User: How does this starting antibody Fv sit on its target, a periplasmic copper-binding protein from Pseudomonadota?

Starting design: VH: EVQLVESGGGLVQPGRSLRLSCTASGFTFSDYIMDWVRQAPGKGLEWVAEIERKSKNYHTEYAESVKGRFTISRDDSKSIVYLQMNSLRTEDTALYYCTRPKLSEERPGLPLGFGVWGKGTTVTVSS VL: DIQMTQSPSSVSASVGDRVTITCRASQSVIKFLNWYQQKPGKAPKLLIYKASNLQSGVPSRFSGSGSGTDFTLTISSLQPEDFASYFCQQELYEGITFGGGTKVEME

Target: MVKGEVKKIDEPAGKITMKHGPIKNLDMDEDGMTMVFRVQDPAMLKQVKVGDKVQFQAERATAGITVTKIEKQK

Modelled complex:
């Protein structure tokens, strides 16, 4: 799971912008990067809001980097 | 030797169809993602379509410019990837390359650019 | 879509010159940017992957640098076989996008 902070949500496009820690399975070693992700399930976007601290999993797809799991951190 | 050889190009009128083939040799074809990339005369490169391995259920993706008109497929037993091009338009005129992405050793299946290219096959769509 | 802008569109140079080509992405692609060489009538050839990693068999006079939105391909001492077109390509966002190319030609 990767730590992140939700910066923007674009529900019509199925996308979420997050500032995040390293994503090792995607060969992304930098900390504090802000990126736009697609979501695998549109319902994920209704479970979070801008400013939330989250943990997530992502994988690479041809259409873009896709969030496969997301949860709020405590 | 790793080789990709495209065929099936030609001159066709708008609205017609063509099927391109790419014959692969020198590697375990079923282990690789395969792509089509095209280049219009005197222009840059444009990605067209991609097909995943059997282990990923042969999932496909398309550029928006061809979605609904083009279909990528593969036959792992013959080591061939196909591009079925329907409802062809003049803007589809290009040299069509078959490509094989470079895959990460540490993270298998993570593409790192197009490492192998064929010589291309020319499609001309003209009235 | 991510737009990839290369500059210059062409450059005239002599053997031995240092040549620098830039690529700018409309959004950060982190380090997921590749460089290709294409000679007239030939297929593209991968030179550099993931911004700075040299593909096997590519001469060490080629190097890549940058991250985020701004990337550079450098040829430290141009050789006769290096007169060609060069393309950048991102593979992080919304499919795969190539730059418009830079033609390196003999002065």
């Amino acid at each position: 799971m990767v730590k992140g902070e939700v910066k923007k949500i674009d529900e019509p496009a199925g996308k979420i912008t997050m500032k995040h820690g390293p994503i090792k399975n995607l060969d992304m070693d930098e900390d504090g990067m802000t990126m736009v992700f697609r979501v695998q399930d549109p319902a994920m976007l209704k479970q979070v809001k801008v400013g939330d601290k989250v943990q997530f999993q992502a994988e690479r797809a041809t259409a873009g980097i896709t969030v496969t799991k997301i949860e709020k951190q405590k | 030797e790793v080789q990709l050889v495209e065929s099936g190009g030609g001159l066709v009128q708008p609205g017609r169809s063509l099927r391109l083939s790419c014959t692969a040799s020198g590697f375990t074809f079923s282990d690789y993602i395969m792509d089509w990339v095209r280049q219009a005369p005197g222009k840059g490169l444009e990605w067209v379509a991609e097909i995943e391995r059997k282990s990923k259920n042969y999932h496909t993706e398309y550029a928006e410019s061809v979605k609904g008109r083009f279909t990528i497929s593969r036959d792992d037993s013959k080591s061939i990837v196909y591009l079925q091009m329907n409802s062809l338009r003049t803007e589809d005129t290009a040299l069509y390359y078959c490509t094989r992405p470079k895959l990460s050793e540490e993270r298998p299946g993570l593409p790192l650019g197009f490492g192998v290219w064929g010589k291309g096959t020319t499609v001309t769509v003209s009235s | 879509d991510i737009q990839m802008t290369q500059s210059p569109s062409s450059v005239s140079a002599s053997v031995g010159d240092r040549v620098t080509i830039t690529c700018r992405a409309s959004q950060s692609v982190i380090k997921f940017l590749n460089w290709y060489q294409q000679k007239p009538g030939k297929a593209p050839k991968l030179l550099i992957y993931k911004a700075s990693n040299l593909q096997s068999g590519v001469p060490s006079r080629f190097s890549g640098s940058g991250s985020g939105t701004d990337f550079t391909l450098t040829i430290s001492s141009l050789q006769p076989e290096d007169f060609a077109s060069y393309f950048c390509q991102q593979e992080l966002y919304e499919g795969i996008t190539f730059g418009g190319g830079t033609k390196v030609e003999m002065e």

Advisor: The structures and effects on binding described here all come from computation, with nothing measured. H: and L: mark the binder's heavy and light chains, target residues have no prefix, and numbering runs sequentially along each chain.

L:I30, L:F32 and L:L92 cover a methionine patch formed by M28, M33 and M35. H:R107 and L:K50 form salt bridges with D27, and L:E94 forms one with K15. The target loop around T62 meets H:W47, H:E50, H:E61 and the CDR-L3 backbone. This design is the initial template.

User: What does H:R107Q + L:F32Y do?

Advisor: The pair is predicted to be harmless, and the template stays. H:Q107 gives up the D27 salt bridge but hydrogen-bonds to the backbone of K24, N25 and D27. L:Y32 keeps the M28 contact, touches R60 and bonds to the L26 backbone. The new bonds may offset the lost charge pair.

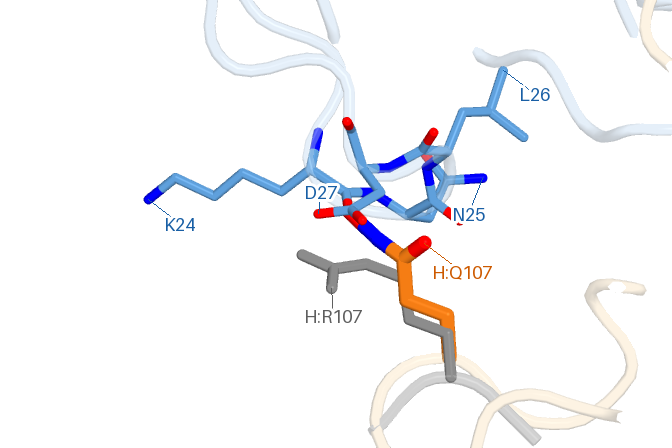
H:R107Q beside K24, N25, L26 and D27, with the old side chain gray, the new one orange and target residues blue. Dashes in these pictures mark polar contacts in a single prediction; a bond that most other predictions lack is treated as absent in the text.

User: And H:P111L?

Advisor: The modelled interface holds level, so the mutation is not kept. Leucine rests against R60 as proline does, which suggests either can supply that contact.

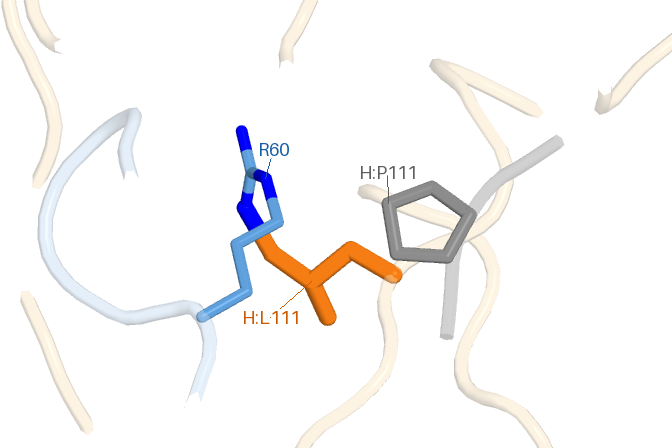
H:P111L next to R60.

User: What about L:G95R?

Advisor: No real change is predicted, and glycine stays. Its backbone hydrogen bond with T62 disappears, and arginine finds no lasting partner. H:E52 and H:H59 gain hydrogen bonds to T62, perhaps compensating.

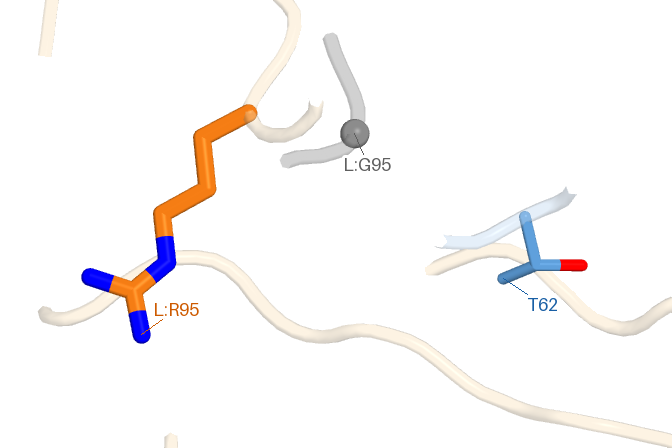
L:G95R near T62.

User: How does H:R107Y + L:Y93S fare?

Advisor: It brings a predicted gain and becomes the template. In CDR-H3, tyrosine replaces the D27 salt bridge with a hydrogen bond, still lying against D27 but leaving K24 and N25. In CDR-L3, a tyrosine that only grazes M35 and V36 gives way to a serine that sits against I65. H:W47 and H:E50 also reach A63. The smaller residue may let the target loop settle differently, but neither mutation can be credited alone.

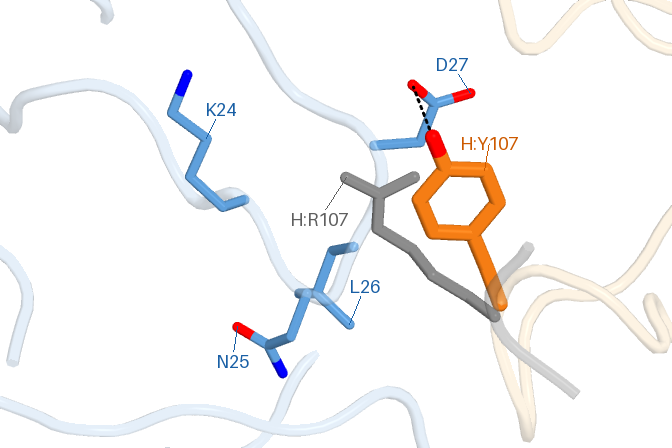
H:R107Y with K24, N25, L26 and D27.

User: What happens with L:S28T?

Advisor: This round is predicted to be neutral, leaving the template unchanged. The CDR-L1 serine hydrogen-bonds to E30, whereas threonine merely brushes M33. Either that bond matters little, or new contacts from H:L110 to L26 and R60 make up for it.

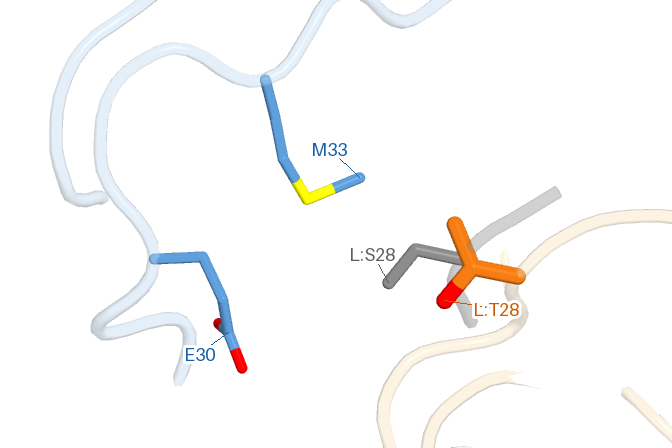
L:S28T near E30 and M33.

User: And H:G109D + L:E94R?

Advisor: The modelled interface deteriorates, and the pair is dropped. In the template, H:G109 skims R60 and L:E94 lies against V36. The variant cannot be placed reliably, so its contacts are unknown. Since L:E94 pairs with K15 in the starting design, reversing its charge is a plausible cause, though not an isolated one.

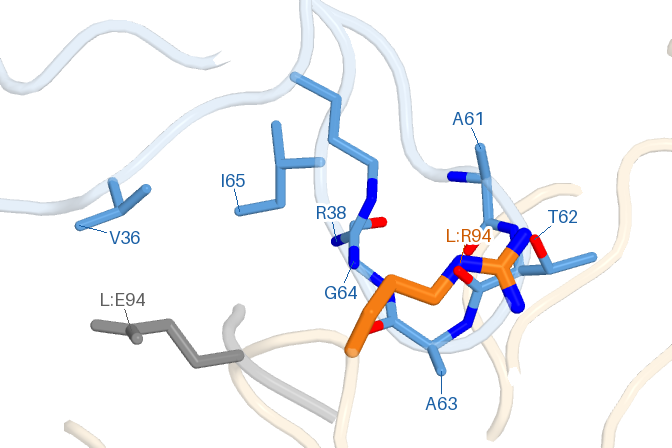
L:E94R laid onto the template's pose, near V36, R38 and A61 through I65.

User: What comes of H:Y107L + L:G95R?

Advisor: A predicted loss, so the template stands. No dependable pose emerges. Leucine cannot make tyrosine's hydrogen bond to D27, and arginine may disturb the backbone bond between L:G95 and A63. L:G95R alone is tolerated in the starting design, but its surroundings differ here, so the blame remains uncertain.

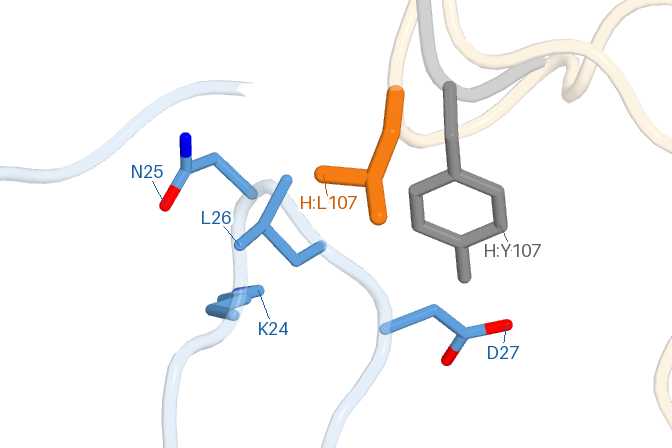
H:Y107L beside K24, N25, L26 and D27.

User: How about L:L92W?

Advisor: It is predicted to be harmful and is set aside. Leucine touches M35 and bonds to R60 through its backbone. Tryptophan spreads across M28, M35 and I65, but the R60 bond goes, as does a salt bridge between H:E61 and R38. The bulky ring may gain local packing by shifting the rest of the interface.

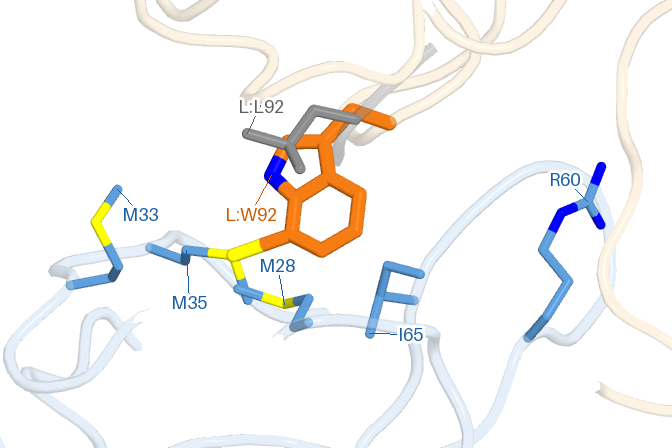
L:L92W among M28, M33, M35, R60 and I65.

User: And L:L92F + L:G95S?

Advisor: The predicted loss is large, and neither mutation is kept. The template residues contact M35, R60 and A63, while the variant has no trustworthy placement. Phenylalanine may crowd the methionine patch, and serine may restrict a backbone shape that glycine allows, but their effects cannot be separated.

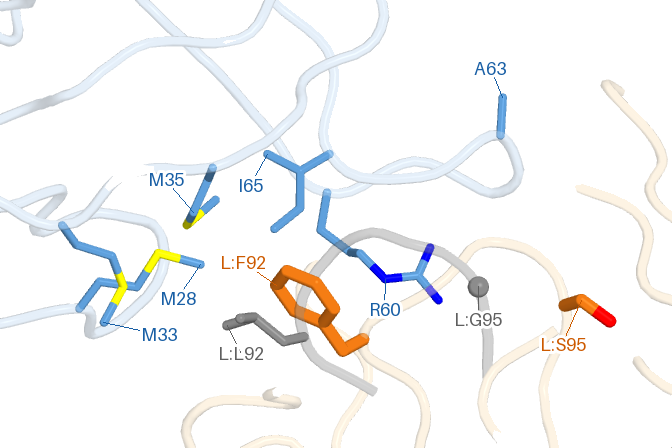
L:L92F + L:G95S with M28, M33, M35, R60, A63 and I65.

User: What does H:E50F + H:G109Y do?

Advisor: This pair is predicted to be harmful and is discarded. H:E50 lies against T62 and A63 and hydrogen-bonds to the A63 backbone, which a phenylalanine side chain cannot do. Tyrosine adds bulk where glycine hardly reaches R60. With the new pose uncertain, these are only possible explanations.

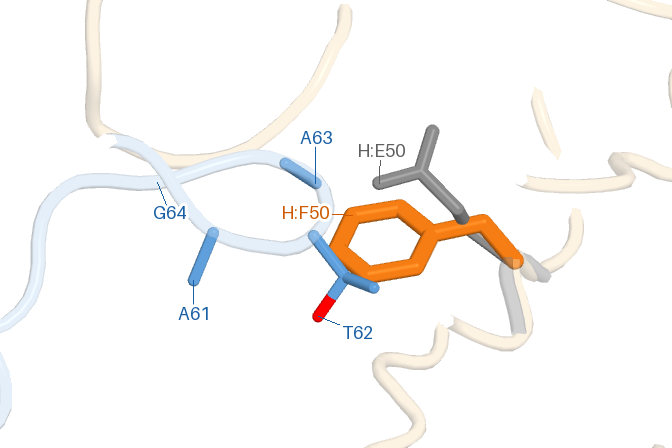
H:E50F laid onto the template's pose, beside A61, T62, A63 and G64.

User: What about L:E91N?

Advisor: It is predicted to be harmless, without displacing the template. Either residue bonds to R60 through its backbone, so the negative charge appears dispensable.

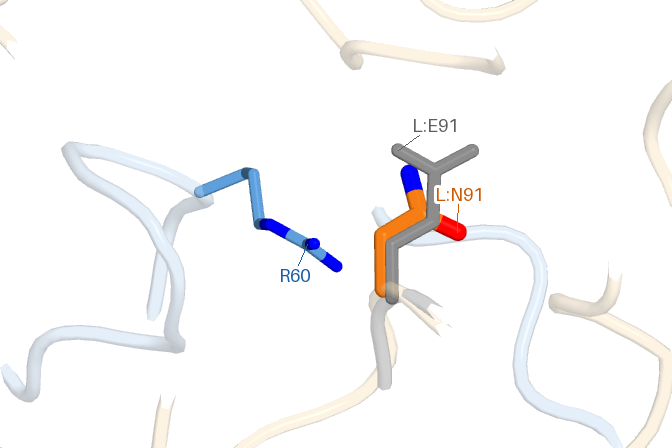
L:E91N next to R60.

User: And L:I30V + L:L92D?

Advisor: The modelled interface deteriorates, so the template is retained. L:I30 normally touches M28, E30 and M33, and L:L92 touches M35. The variant's pose is unresolved, but shortening one side chain and charging the other probably suits the oily methionine surface poorly.

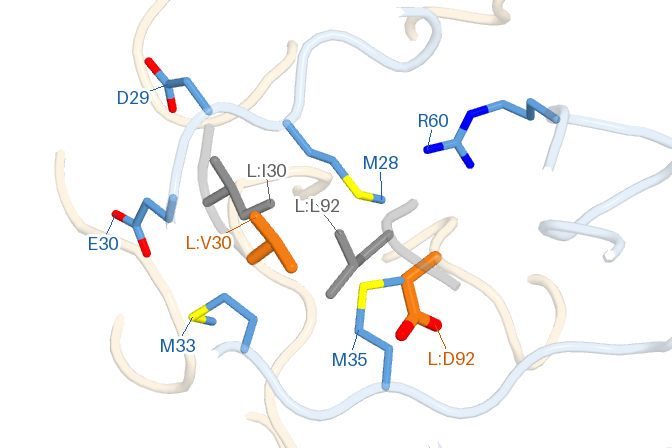
L:I30V + L:L92D near M28, E30, M33, M35 and R60.

User: How does H:E52D + H:G109D turn out?

Advisor: Neither gain nor loss is predicted, and the pair is not adopted. The shorter H:D52 still touches T62 but loses the hydrogen bond to its backbone. H:D109 sits near the similarly charged E59, where glycine only skims R60. Its tolerance here points toward L:E94R as the likelier problem in the earlier pairing.

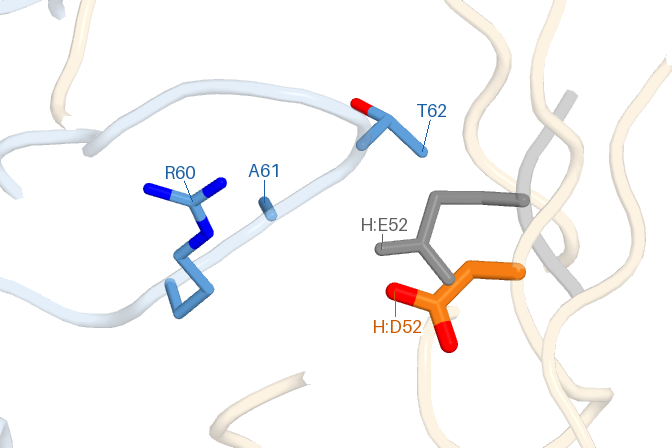
H:E52D beside R60, A61 and T62.

User: What happens with L:E91F?

Advisor: The modelled interface improves greatly, making this the template. Phenylalanine preserves the backbone bond to R60 and adds packing against T62. H:I33 and H:E52 now reach A61, and H:E50 hydrogen-bonds to T62, although some contacts go, including that of L:I30 with M28. Because asparagine also removes the charge without benefit, the ring's packing is the likely reason.

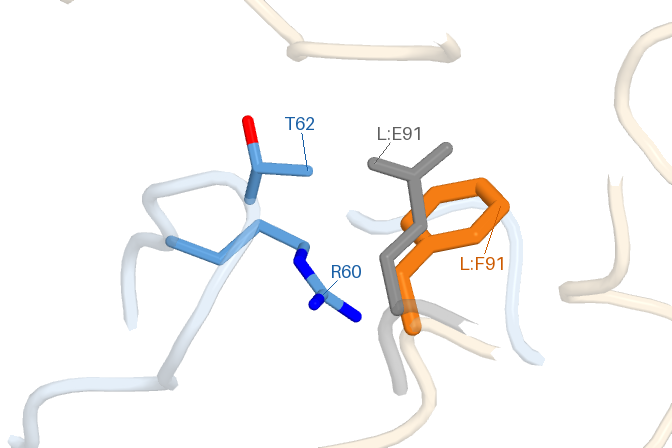
L:E91F with R60 and T62.

User: And H:I33D?

Advisor: It is predicted to be helpful and is carried forward. The CDR-H1 isoleucine rests on A61, whereas aspartate only grazes R60 and A61, so its own contacts do not explain the gain. Changes nearby may: H:E52 gains a salt bridge with R38, H:E50 reaches A61 while losing a hydrogen bond to T62, and H:K56 trades its E59 salt bridge for a bond to the R60 backbone.

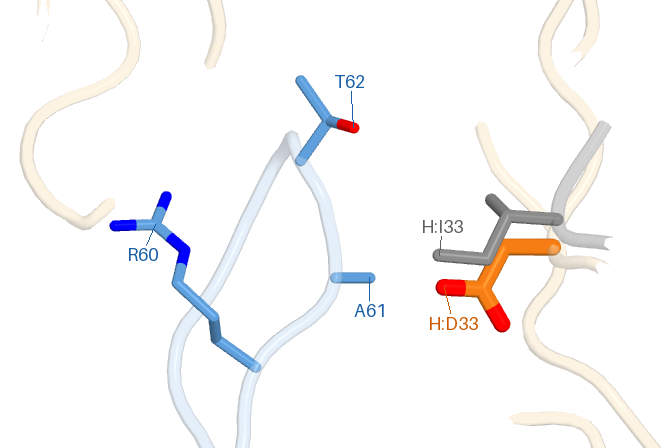
H:I33D near R60, A61 and T62.

User: Which design comes out best overall?

Advisor: The one carrying H:I33D + H:R107Y + L:E91F + L:Y93S, a large predicted gain over the start with a confidently modelled interface.

Final design: VH: EVQLVESGGGLVQPGRSLRLSCTASGFTFSDYDMDWVRQAPGKGLEWVAEIERKSKNYHTEYAESVKGRFTISRDDSKSIVYLQMNSLRTEDTALYYCTRPKLSEEYPGLPLGFGVWGKGTTVTVSS VL: DIQMTQSPSSVSASVGDRVTITCRASQSVIKFLNWYQQKPGKAPKLLIYKASNLQSGVPSRFSGSGSGTDFTLTISSLQPEDFASYFCQQFLSEGITFGGGTKVEME

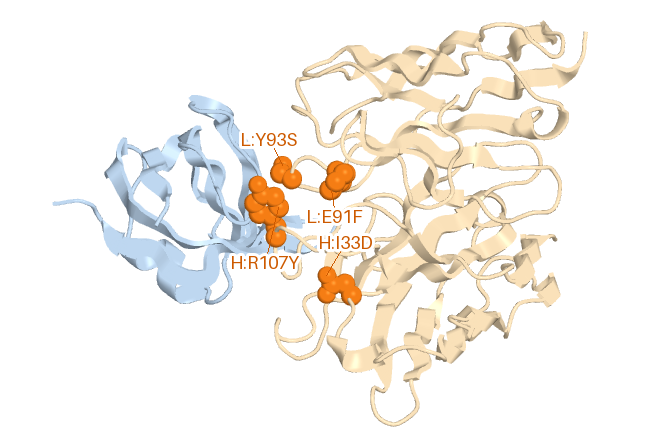
The whole final complex, with the target pale blue, the binder pale orange and side chains that differ from the start as orange spheres.

User: So what does this target want from a binder?

Advisor: The predictions favor enclosing the stretch from R60 to G64 with packing and backbone hydrogen bonds. That means an aromatic L:F91 against R60 and T62, a hydrogen-bonding H:E50, and probably small residues at L:S93 and L:G95. Aspartate is preferred to isoleucine at H:33, apparently indirectly.

Around this core, they favor moderately sized hydrophobic residues, L:I30 and L:L92, on M33 and M35, with L:F32 on M28. H:Y107 and L:K50 give D27 polar partners, while acidic H:E52, H:E61 and L:E94 meet the basic surface of R38 and K15.

They disfavor tryptophan at L:92. Less certainly, since these appear only in pairs, they also disfavor phenylalanine or aspartate there, a positive charge at L:94, and side chains that cannot hydrogen-bond at H:50 or H:107.